Side-chain replacements in an antibody against a DUF4143 protein

The target is a DUF4143 domain-containing protein from Hyphomicrobiales: MSPEDLVRFFHQRRFPLTDEKYLQTRIEEVFTAEGIAFEREVRLSSKDIIDFIVDGDIGIEVKIKGGKRNIYDQVSRYCAHDRIKSVVLLTAVSMGFPPEIDGKSCYVASLGRGWL

The starting antibody Fv, with its heavy chain (HC) and light chain (LC) each numbered sequentially: VH: EVQLVESGGGLVQPGGSLRLSCAASGFTLSDYEMNWVRQAPGKGLEWVGEIQGRAYIGTTHYAESVKGRFTISRDDSKNSLYLQMNSLKTEDTAVYYCARKEIIYDEGEILEAGFDPWGQGTTVTVSS VL: DIVMTQTPLSLSVTPGQPASISCKSSQSLVDDDGDIYLNWVLQKPGQSPQRLIYELSNRASGVPDRFSGSGSGTDFTLKISRVEAEDVGVYYCMQDFQLPTFGQGTKLEIK

Computed backbone of the complex, before any changes:
Amino acid sequence: MSPEDLVRFFHQRRFPLTDEKYLQTRIEEVFTAEGIAFEREVRLSSKDIIDFIVDGDIGIEVKIKGGKRNIYDQVSRYCAHDRIKSVVLLTAVSMGFPPEIDGKSCYVASLGRGWL
Amino acid sequence: EVQLVESGGGLVQPGGSLRLSCAASGFTLSDYEMNWVRQAPGKGLEWVGEIQGRAYIGTTHYAESVKGRFTISRDDSKNSLYLQMNSLKTEDTAVYYCARKEIIYDEGEILEAGFDPWGQGTTVTVSS
Amino acid sequence: DIVMTQTPLSLSVTPGQPASISCKSSQSLVDDDGDIYLNWVLQKPGQSPQRLIYELSNRASGVPDRFSGSGSGTDFTLKISRVEAEDVGVYYCMQDFQLPTFGQGTKLEIK
Repeated sequence: MSPEDLVRFFHQRRFPLTDEKYLQTRIEEVFTAEGIAFEREVRLSSKDIIDFIVDGDIGIEVKIKGGKRNIYDQVSRYCAHDRIKSVVLLTAVSMGFPPEIDGKSCYVASLGRGWL
Repeated sequence: EVQLVESGGGLVQPGGSLRLSCAASGFTLSDYEMNWVRQAPGKGLEWVGEIQGRAYIGTTHYAESVKGRFTISRDDSKNSLYLQMNSLKTEDTAVYYCARKEIIYDEGEILEAGFDPWGQGTTVTVSS
Repeated sequence: DIVMTQTPLSLSVTPGQPASISCKSSQSLVDDDGDIYLNWVLQKPGQSPQRLIYELSNRASGVPDRFSGSGSGTDFTLKISRVEAEDVGVYYCMQDFQLPTFGQGTKLEIK
């Protein structure tokens, strides 16, 4: 599964935006039902825990709310880890994002307004 | 030097179609959100639509006035942006501009730096 | 859609005098980081639009420091401390907090 396929996968579905924990649980259920290989709450270092890793090297971070600078900084830290080859940010926060950080491809799957 | 050059404007009858082009130089077009903005004769600026950069897998959004009739696309191999306009109406008569949305990513800063550059514009006239 | 309302729609200024243009948005343009997504765009006669000010108060490259932007929440102001002949044109406020929308424009003329 490519990161682009994963973004399209999220855009084809509606997810609850009321609670980030509930959203992550729904994602886990859908991944399991579709036979998508994933790990949950993966510790990359003492400071860095990413919400999901798909196919061993695609990181997924889920953010319903938060400051864009904090989100950018967090994804940038994940991109510094050799295990991560690309990152998909699943977010309801309106923000721009660069297509690459530290040689890692970055993608944004927009929630809410983005499911148009 | 970053630059945008529109082309493909002309005279077309109501109900007709036209395809506008926007050639980019000095930057990789697919890295950025690109926008179409139009200006009817003697009127102000009106946003038409956007295509997001490759981080957003080229997702498009449109103004309500053109949704369903206009389609934005890009060709990465030609570094070019397109606006396909179908079912044209007289109120679509305008100068059409393409513009790049710039975002500055410096250490500790994210600045949404508005639209820069803008192209020179191409004129579309929809008339019987 | 976020509605942007400019006043005045036309302004005639003696060279060397100050000018002020107001822009109001129908909702807040402030994000969770406190950044304000209000831009000013200038279209000189016979020219394409050009970026003037972005994120409330940042001047684009090459824009003289006699131009300044300010405001909060939903009320914004563009000031020109001393108007020069080269400043003639139409000034638009524009928000890009959501899908972009423009004000109606303010035509600045030299008296």

All structures and binding effects here are computed predictions, not experimental findings.

Could HC Y56W, in CDR-H2, cost the binder some of its grip on the target?

Result: Yes, the predicted grip loosens sharply. HC Tyr56 hydrogen-bonds to the backbone of target Met95 and rests against Phe97 and Val108. Tryptophan keeps that packing and reaches target Gly96, but loses the hydrogen bond. Contacts with target Pro99 and Arg69 also drop away elsewhere, suggesting that the larger ring shifts the fit.

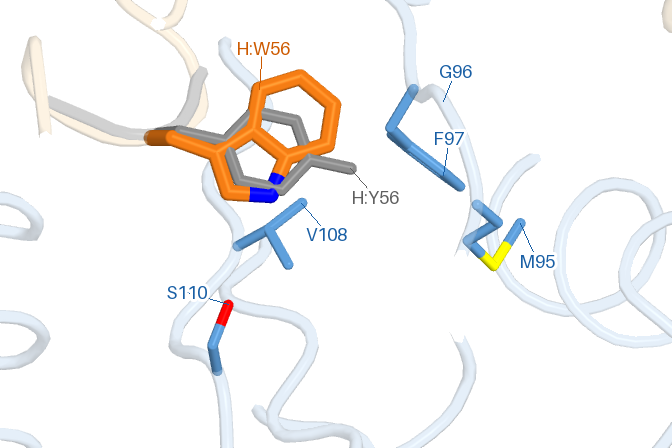
HC Y56W beside target Met95, Phe97 and Val108, with the old side chain gray, the new one orange and target residues blue. The close-ups each come from a single predicted structure, whose polar contacts are dashed; the description keeps to bonds found in a majority of the models.

Would HC Y56F make the binder better?

Result: Probably not; it looks far worse. Phenylalanine lacks the hydroxyl that tyrosine can offer the backbone of target Met95. This variant cannot be placed reliably on the target, however, so the cause is uncertain.

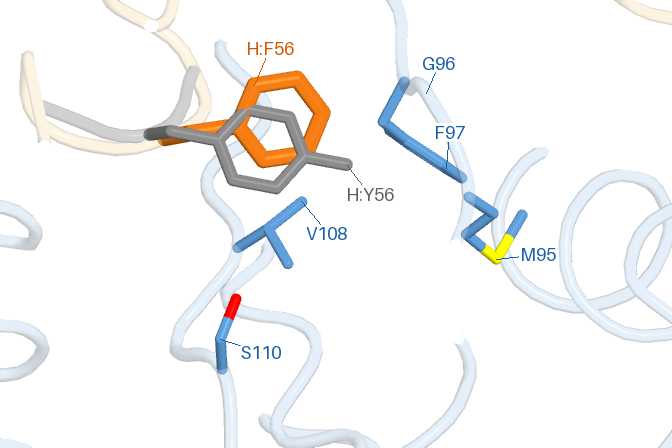
HC Y56F laid onto the earlier design's pose, near target Met95, Phe97 and Val108.

I need a binder at least as good as the baseline, still the starting design. Does LC D31W, in CDR-L1, clear that bar?

Result: No, it is predicted to fall far short. LC Asp31 forms a salt bridge with target Lys68, and with tryptophan no dependable binding arrangement emerges. Lost charge and added bulk are both plausible causes.

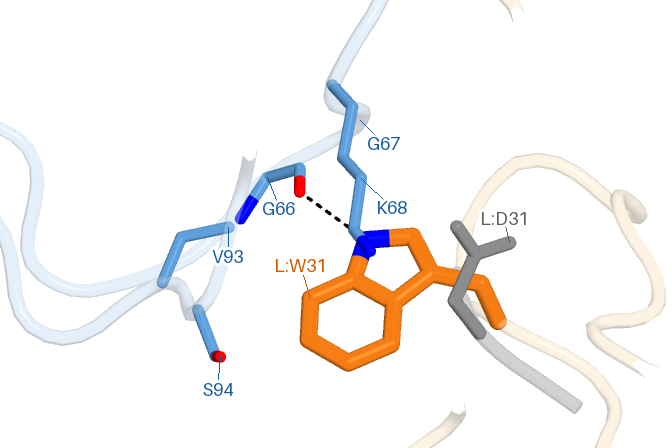
LC D31W near target Gly66, Gly67 and Lys68.

Could HC A55E/Y105F, in CDR-H2 and CDR-H3, weaken the binder's hold?

Result: No, the modelled hold stays about as before, and the baseline stands. HC Glu55 keeps alanine's contact with target Pro99 and its backbone hydrogen bond to Val108, and also touches Phe97. HC Phe105 preserves the ring packing but gives up a hydrogen bond to the target's Phe97 backbone. Other contacts with target Gly96 and Phe97 fade, so gains and losses may cancel.

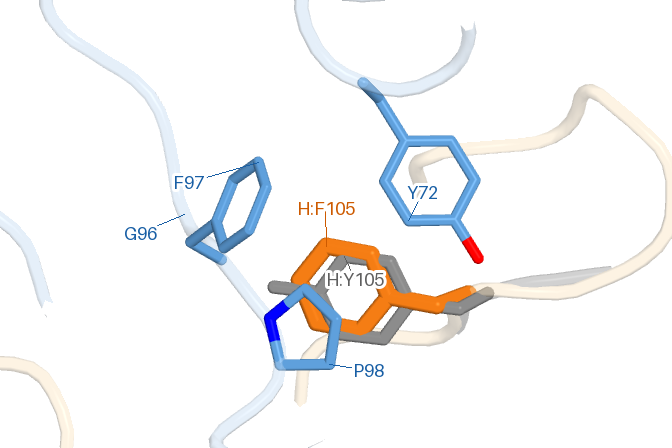
HC Y105F among target Tyr72, Gly96, Phe97 and Pro98.

Would HC E112H, in CDR-H3, improve the binder?

Result: Probably, yes, and it becomes the baseline. HC Glu112 hydrogen-bonds to the backbone of target Gly96, whereas histidine leans against target Lys68. LC Asp33 gains a salt bridge to that lysine, and LC Asp32 meets target Gly66. The benefit may come from seating the acidic light-chain loop more snugly.

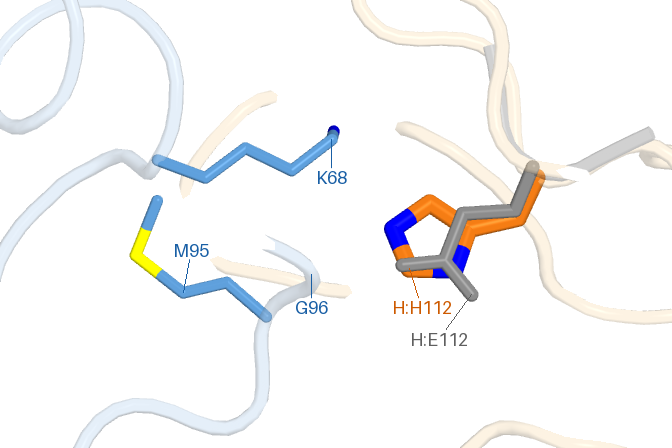
HC E112H beside target Lys68, Met95 and Gly96.

Does HC Y56F/D116E, in CDR-H2 and CDR-H3, clear the bar set by this new baseline?

Result: Yes, it is predicted to surpass it, and both replacements are carried forward. HC Phe56 loses the hydrogen bond to target Met95 and lies against Gly96, Phe97 and Val108, a largely nonpolar patch suited to a plain ring. HC residue 116 has no lasting target contact before or after. Since Y56F alone fares badly in the starting design, its effect seems to depend on HC His112, Glu116 or both, and neither new replacement can take sole credit.

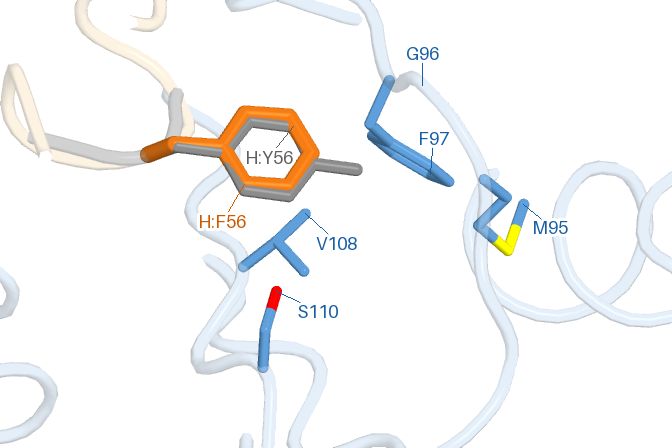
HC Y56F beside target Gly96, Phe97 and Val108.

Could LC D33E, in CDR-L1, cost the binder some grip?

Result: No, the computed grip is about the same, and the baseline is kept. Like aspartate, glutamate forms salt bridges with target Lys68 and Arg69 and hydrogen-bonds to their backbones. Some packing moves from Arg69 to Lys68, but the site appears to accommodate the longer acid.

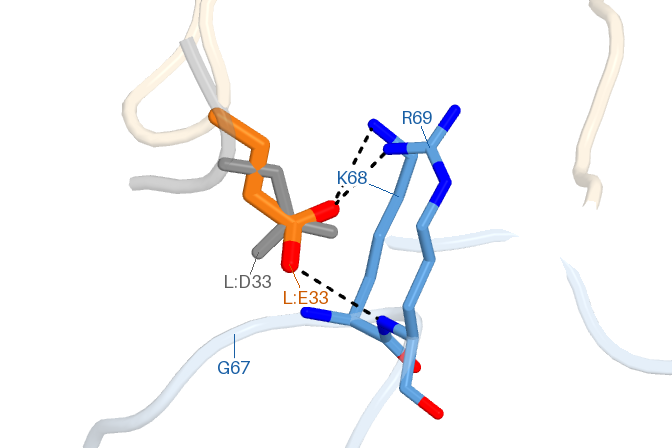
LC D33E beside target Gly67, Lys68 and Arg69.

Would HC A55Y make for a better binder?

Result: Probably not; it looks much worse. HC Ala55 sits against target Pro99 while its backbone pairs with that of target Val108. The tyrosine variant yields no trustworthy bound structure. A rigid ring may be hard to fit where two backbones come so close.

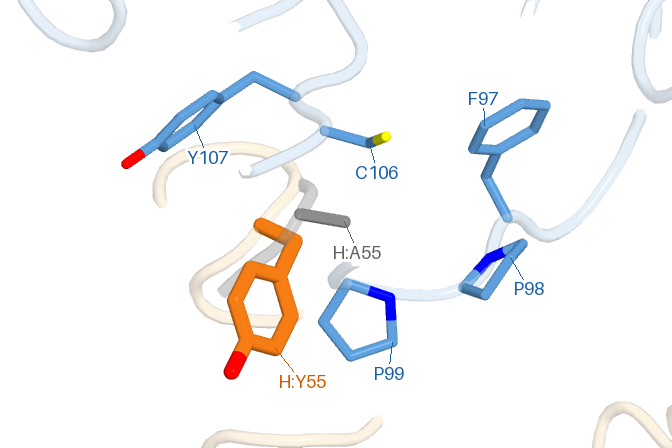
HC A55Y near target Pro98, Pro99 and Tyr107.

Is HC Y105F, on its own, at least as good as the baseline?

Result: Yes, it roughly matches it in the prediction, though it is not carried forward. In this baseline, HC Tyr105 hydrogen-bonds to the backbones of target Gly96 and Phe97. Phenylalanine loses both bonds yet nestles among target Tyr72, Gly96, Phe97 and Pro98, suggesting that the ring matters more than the hydroxyl.

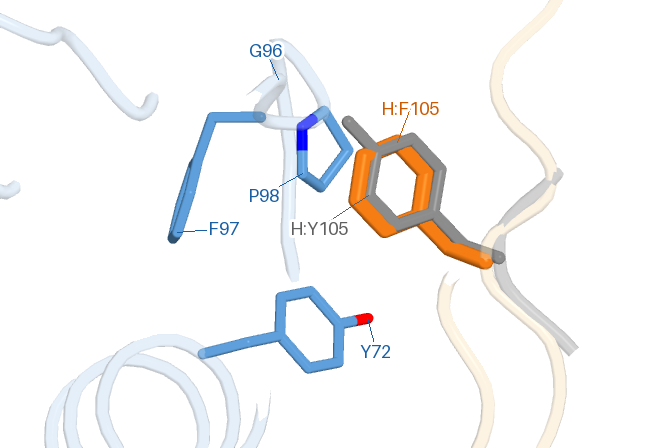
HC Y105F with target Tyr72, Gly96, Phe97 and Pro98.

Could LC D35Q, in CDR-L1, loosen the binder's grip?

Result: Yes, the predicted grip loosens greatly. LC Asp35 forms salt bridges with target Lys68 and Arg69, while neutral glutamine only grazes Lys68. Target Arg69 also loses its salt bridge to LC Asp33 and its hydrogen bond to the HC Ile110 backbone. The aspartate seems to support a wider polar network.

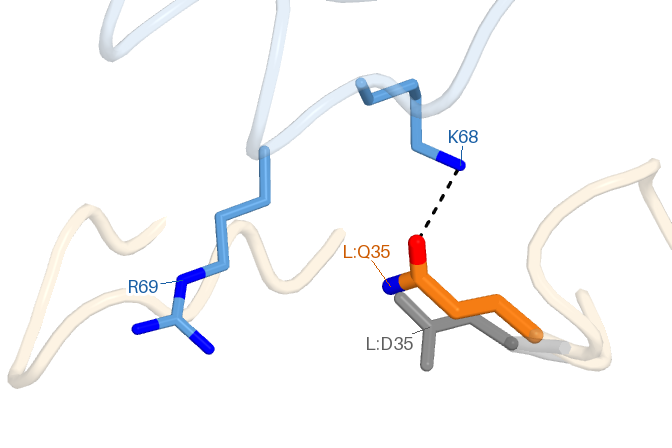
LC D35Q beside target Lys68 and Arg69.

Would LC D35E make the binder better?

Result: Probably not; it too looks far worse. Glutamate keeps both salt bridges, yet the same links from LC Asp33 and HC Ile110 to target Arg69 break, as does the bond from HC Tyr105 to target Gly96. Charge alone is apparently not enough, and the extra methylene shared by glutamate and glutamine may push neighbours out of line.

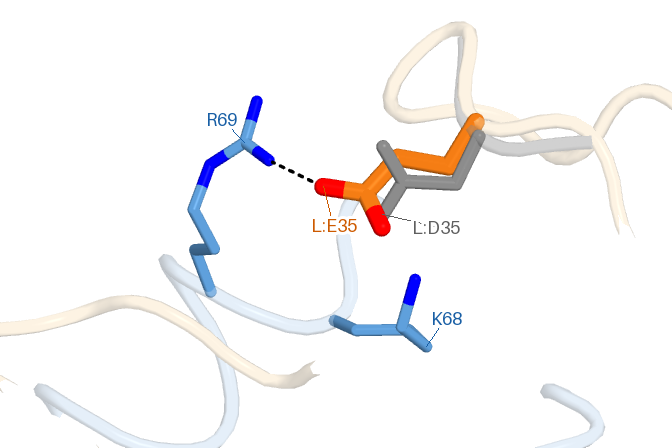
LC D35E beside target Lys68 and Arg69.

Does HC D31E/LC D32G, in CDR-H1 and CDR-L1, measure up to the baseline?

Result: No, it is predicted to fall short. HC Glu31 loses aspartate's contact with target Pro99, while LC residue 32 only brushes target Gly66 and Gly67 either way. CDR-L3 gains contacts with target Ser94 and Gly114, but hydrogen bonds from LC Tyr37 to target Lys68 and from HC Ile110 to target Arg69 disappear. Neither replacement can be singled out.

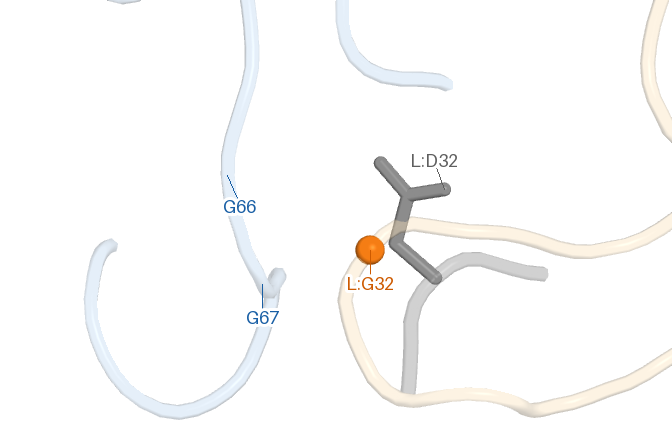
LC D32G near target Gly66 and Gly67.

Could HC F56R/T59V, both in CDR-H2, cost the binder some of its hold?

Result: Yes, the modelled hold weakens. HC Arg56 hydrogen-bonds to target Ser110 and the Met95 backbone and still touches Val108, but gives up the ring's packing against Gly96 and Phe97. HC residue 59 only skims target His11 in either form, and HC Ile110 loses its bond to target Arg69. The new polar bonds may not repay these losses, though the two replacements' effects cannot be separated.

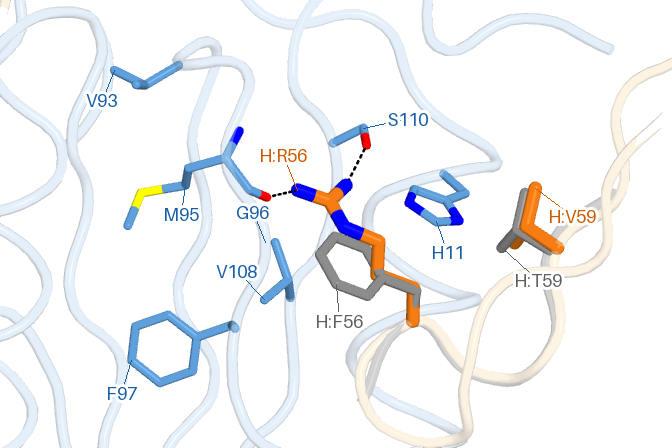
HC F56R/T59V with target His11, Met95, Val108 and Ser110.

Would LC D33H be an improvement?

Result: Probably not; it looks much worse. Histidine abandons aspartate's salt bridges and backbone bonds to target Lys68 and Arg69, turning to Gly66 and Gly67. LC Asp31 also loses its bridge to target Lys68, and CDR-H3 contacts rearrange. With glutamate tolerated here, negative charge is probably what this position needs.

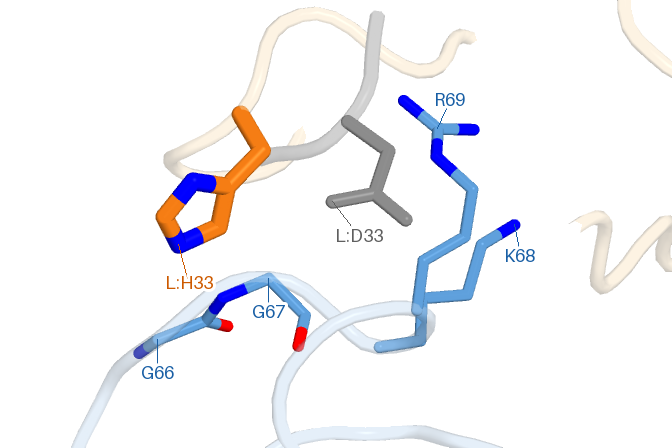
LC D33H beside target Gly66, Gly67, Lys68 and Arg69.

I need a binder at least as good as the baseline. Does HC I110Q, in CDR-H3, clear that bar?

Result: Yes, it surpasses it in the prediction and becomes the baseline. HC Ile110 lies against target Lys68, Arg69 and Tyr72, with its backbone bonded to Arg69. Glutamine keeps only Lys68 of these, but reaches target Met95 and Gly96 and hydrogen-bonds to the Gly96 backbone, which isoleucine's side chain cannot do. LC Asp32 also gains a bond to the target's Gly66 backbone. Along with new packing at target His11 and Met95, these may outweigh contacts lost at Arg69, Tyr72, Phe97 and Pro99.

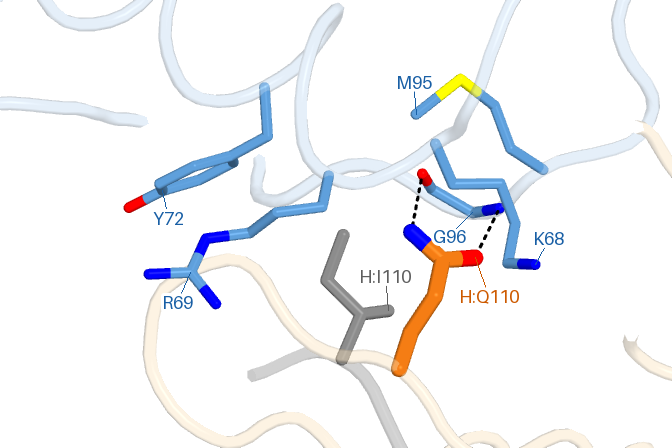
HC I110Q among target Lys68, Arg69, Tyr72, Met95 and Gly96.

Could HC A55F cost the binder some of its grip?

Result: Yes, the computed grip loosens a great deal, and alanine stays. Phenylalanine keeps the contact with target Pro99 and the backbone bond to Val108, and adds Tyr107. But HC Glu33 loses a salt bridge to target Arg113, HC Arg54 leaves target Pro99, and HC Gln110 leaves target Met95. Making room for the ring seems to disturb the wider interface.

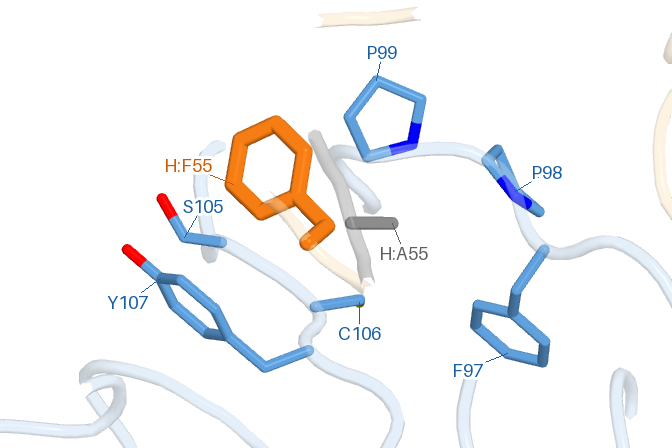
HC A55F near target Pro99 and Tyr107.

The best design overall carries HC Y56F/I110Q/E112H/D116E and is predicted to be far better than the start, with a confidently modelled interface: VH: EVQLVESGGGLVQPGGSLRLSCAASGFTLSDYEMNWVRQAPGKGLEWVGEIQGRAFIGTTHYAESVKGRFTISRDDSKNSLYLQMNSLKTEDTAVYYCARKEIIYDEGEQLHAGFEPWGQGTTVTVSS VL: DIVMTQTPLSLSVTPGQPASISCKSSQSLVDDDGDIYLNWVLQKPGQSPQRLIYELSNRASGVPDRFSGSGSGTDFTLKISRVEAEDVGVYYCMQDFQLPTFGQGTKLEIK

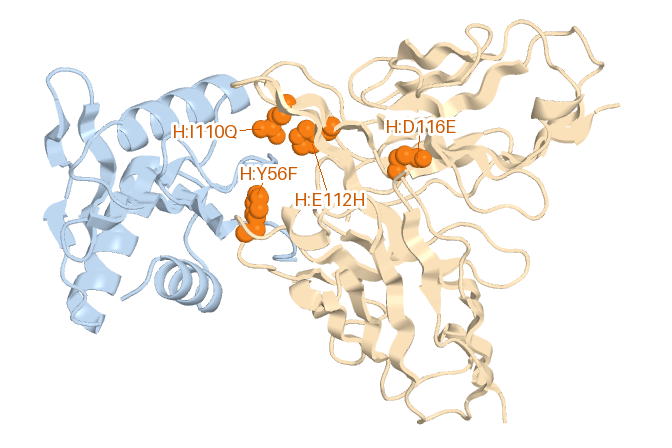
The final complex, with the target pale blue, the binder pale orange and side chains that differ from the start as orange spheres.

The predictions favor an acidic cluster around target Lys68, formed by LC Asp31, Asp33 and Asp35 and supported by a hydrogen bond from LC Tyr37. LC position 33 accepts either acid, whereas LC position 35 prefers the short aspartate. Along target Met95 to Phe97, they favor histidine at HC 112, a hydrogen-bonding glutamine at HC 110 and an aromatic ring at HC 105, where the hydroxyl appears optional in the backgrounds tried.

Near target Pro99 and Val108, they favor a small alanine at HC 55, whose backbone pairs with the target's, and phenylalanine at HC 56, though the latter fares well only in designs that also carry HC His112 and Glu116. HC Ile57 against the target's N-terminal helix, and salt bridges from HC Glu33 and Glu50 to target Arg113, extend the modelled interface. The predictions argue against aromatic rings at HC 55, tryptophan and possibly arginine at HC 56, a longer side chain at LC 35, and removing the charge from any of the three aspartates that meet target Lys68.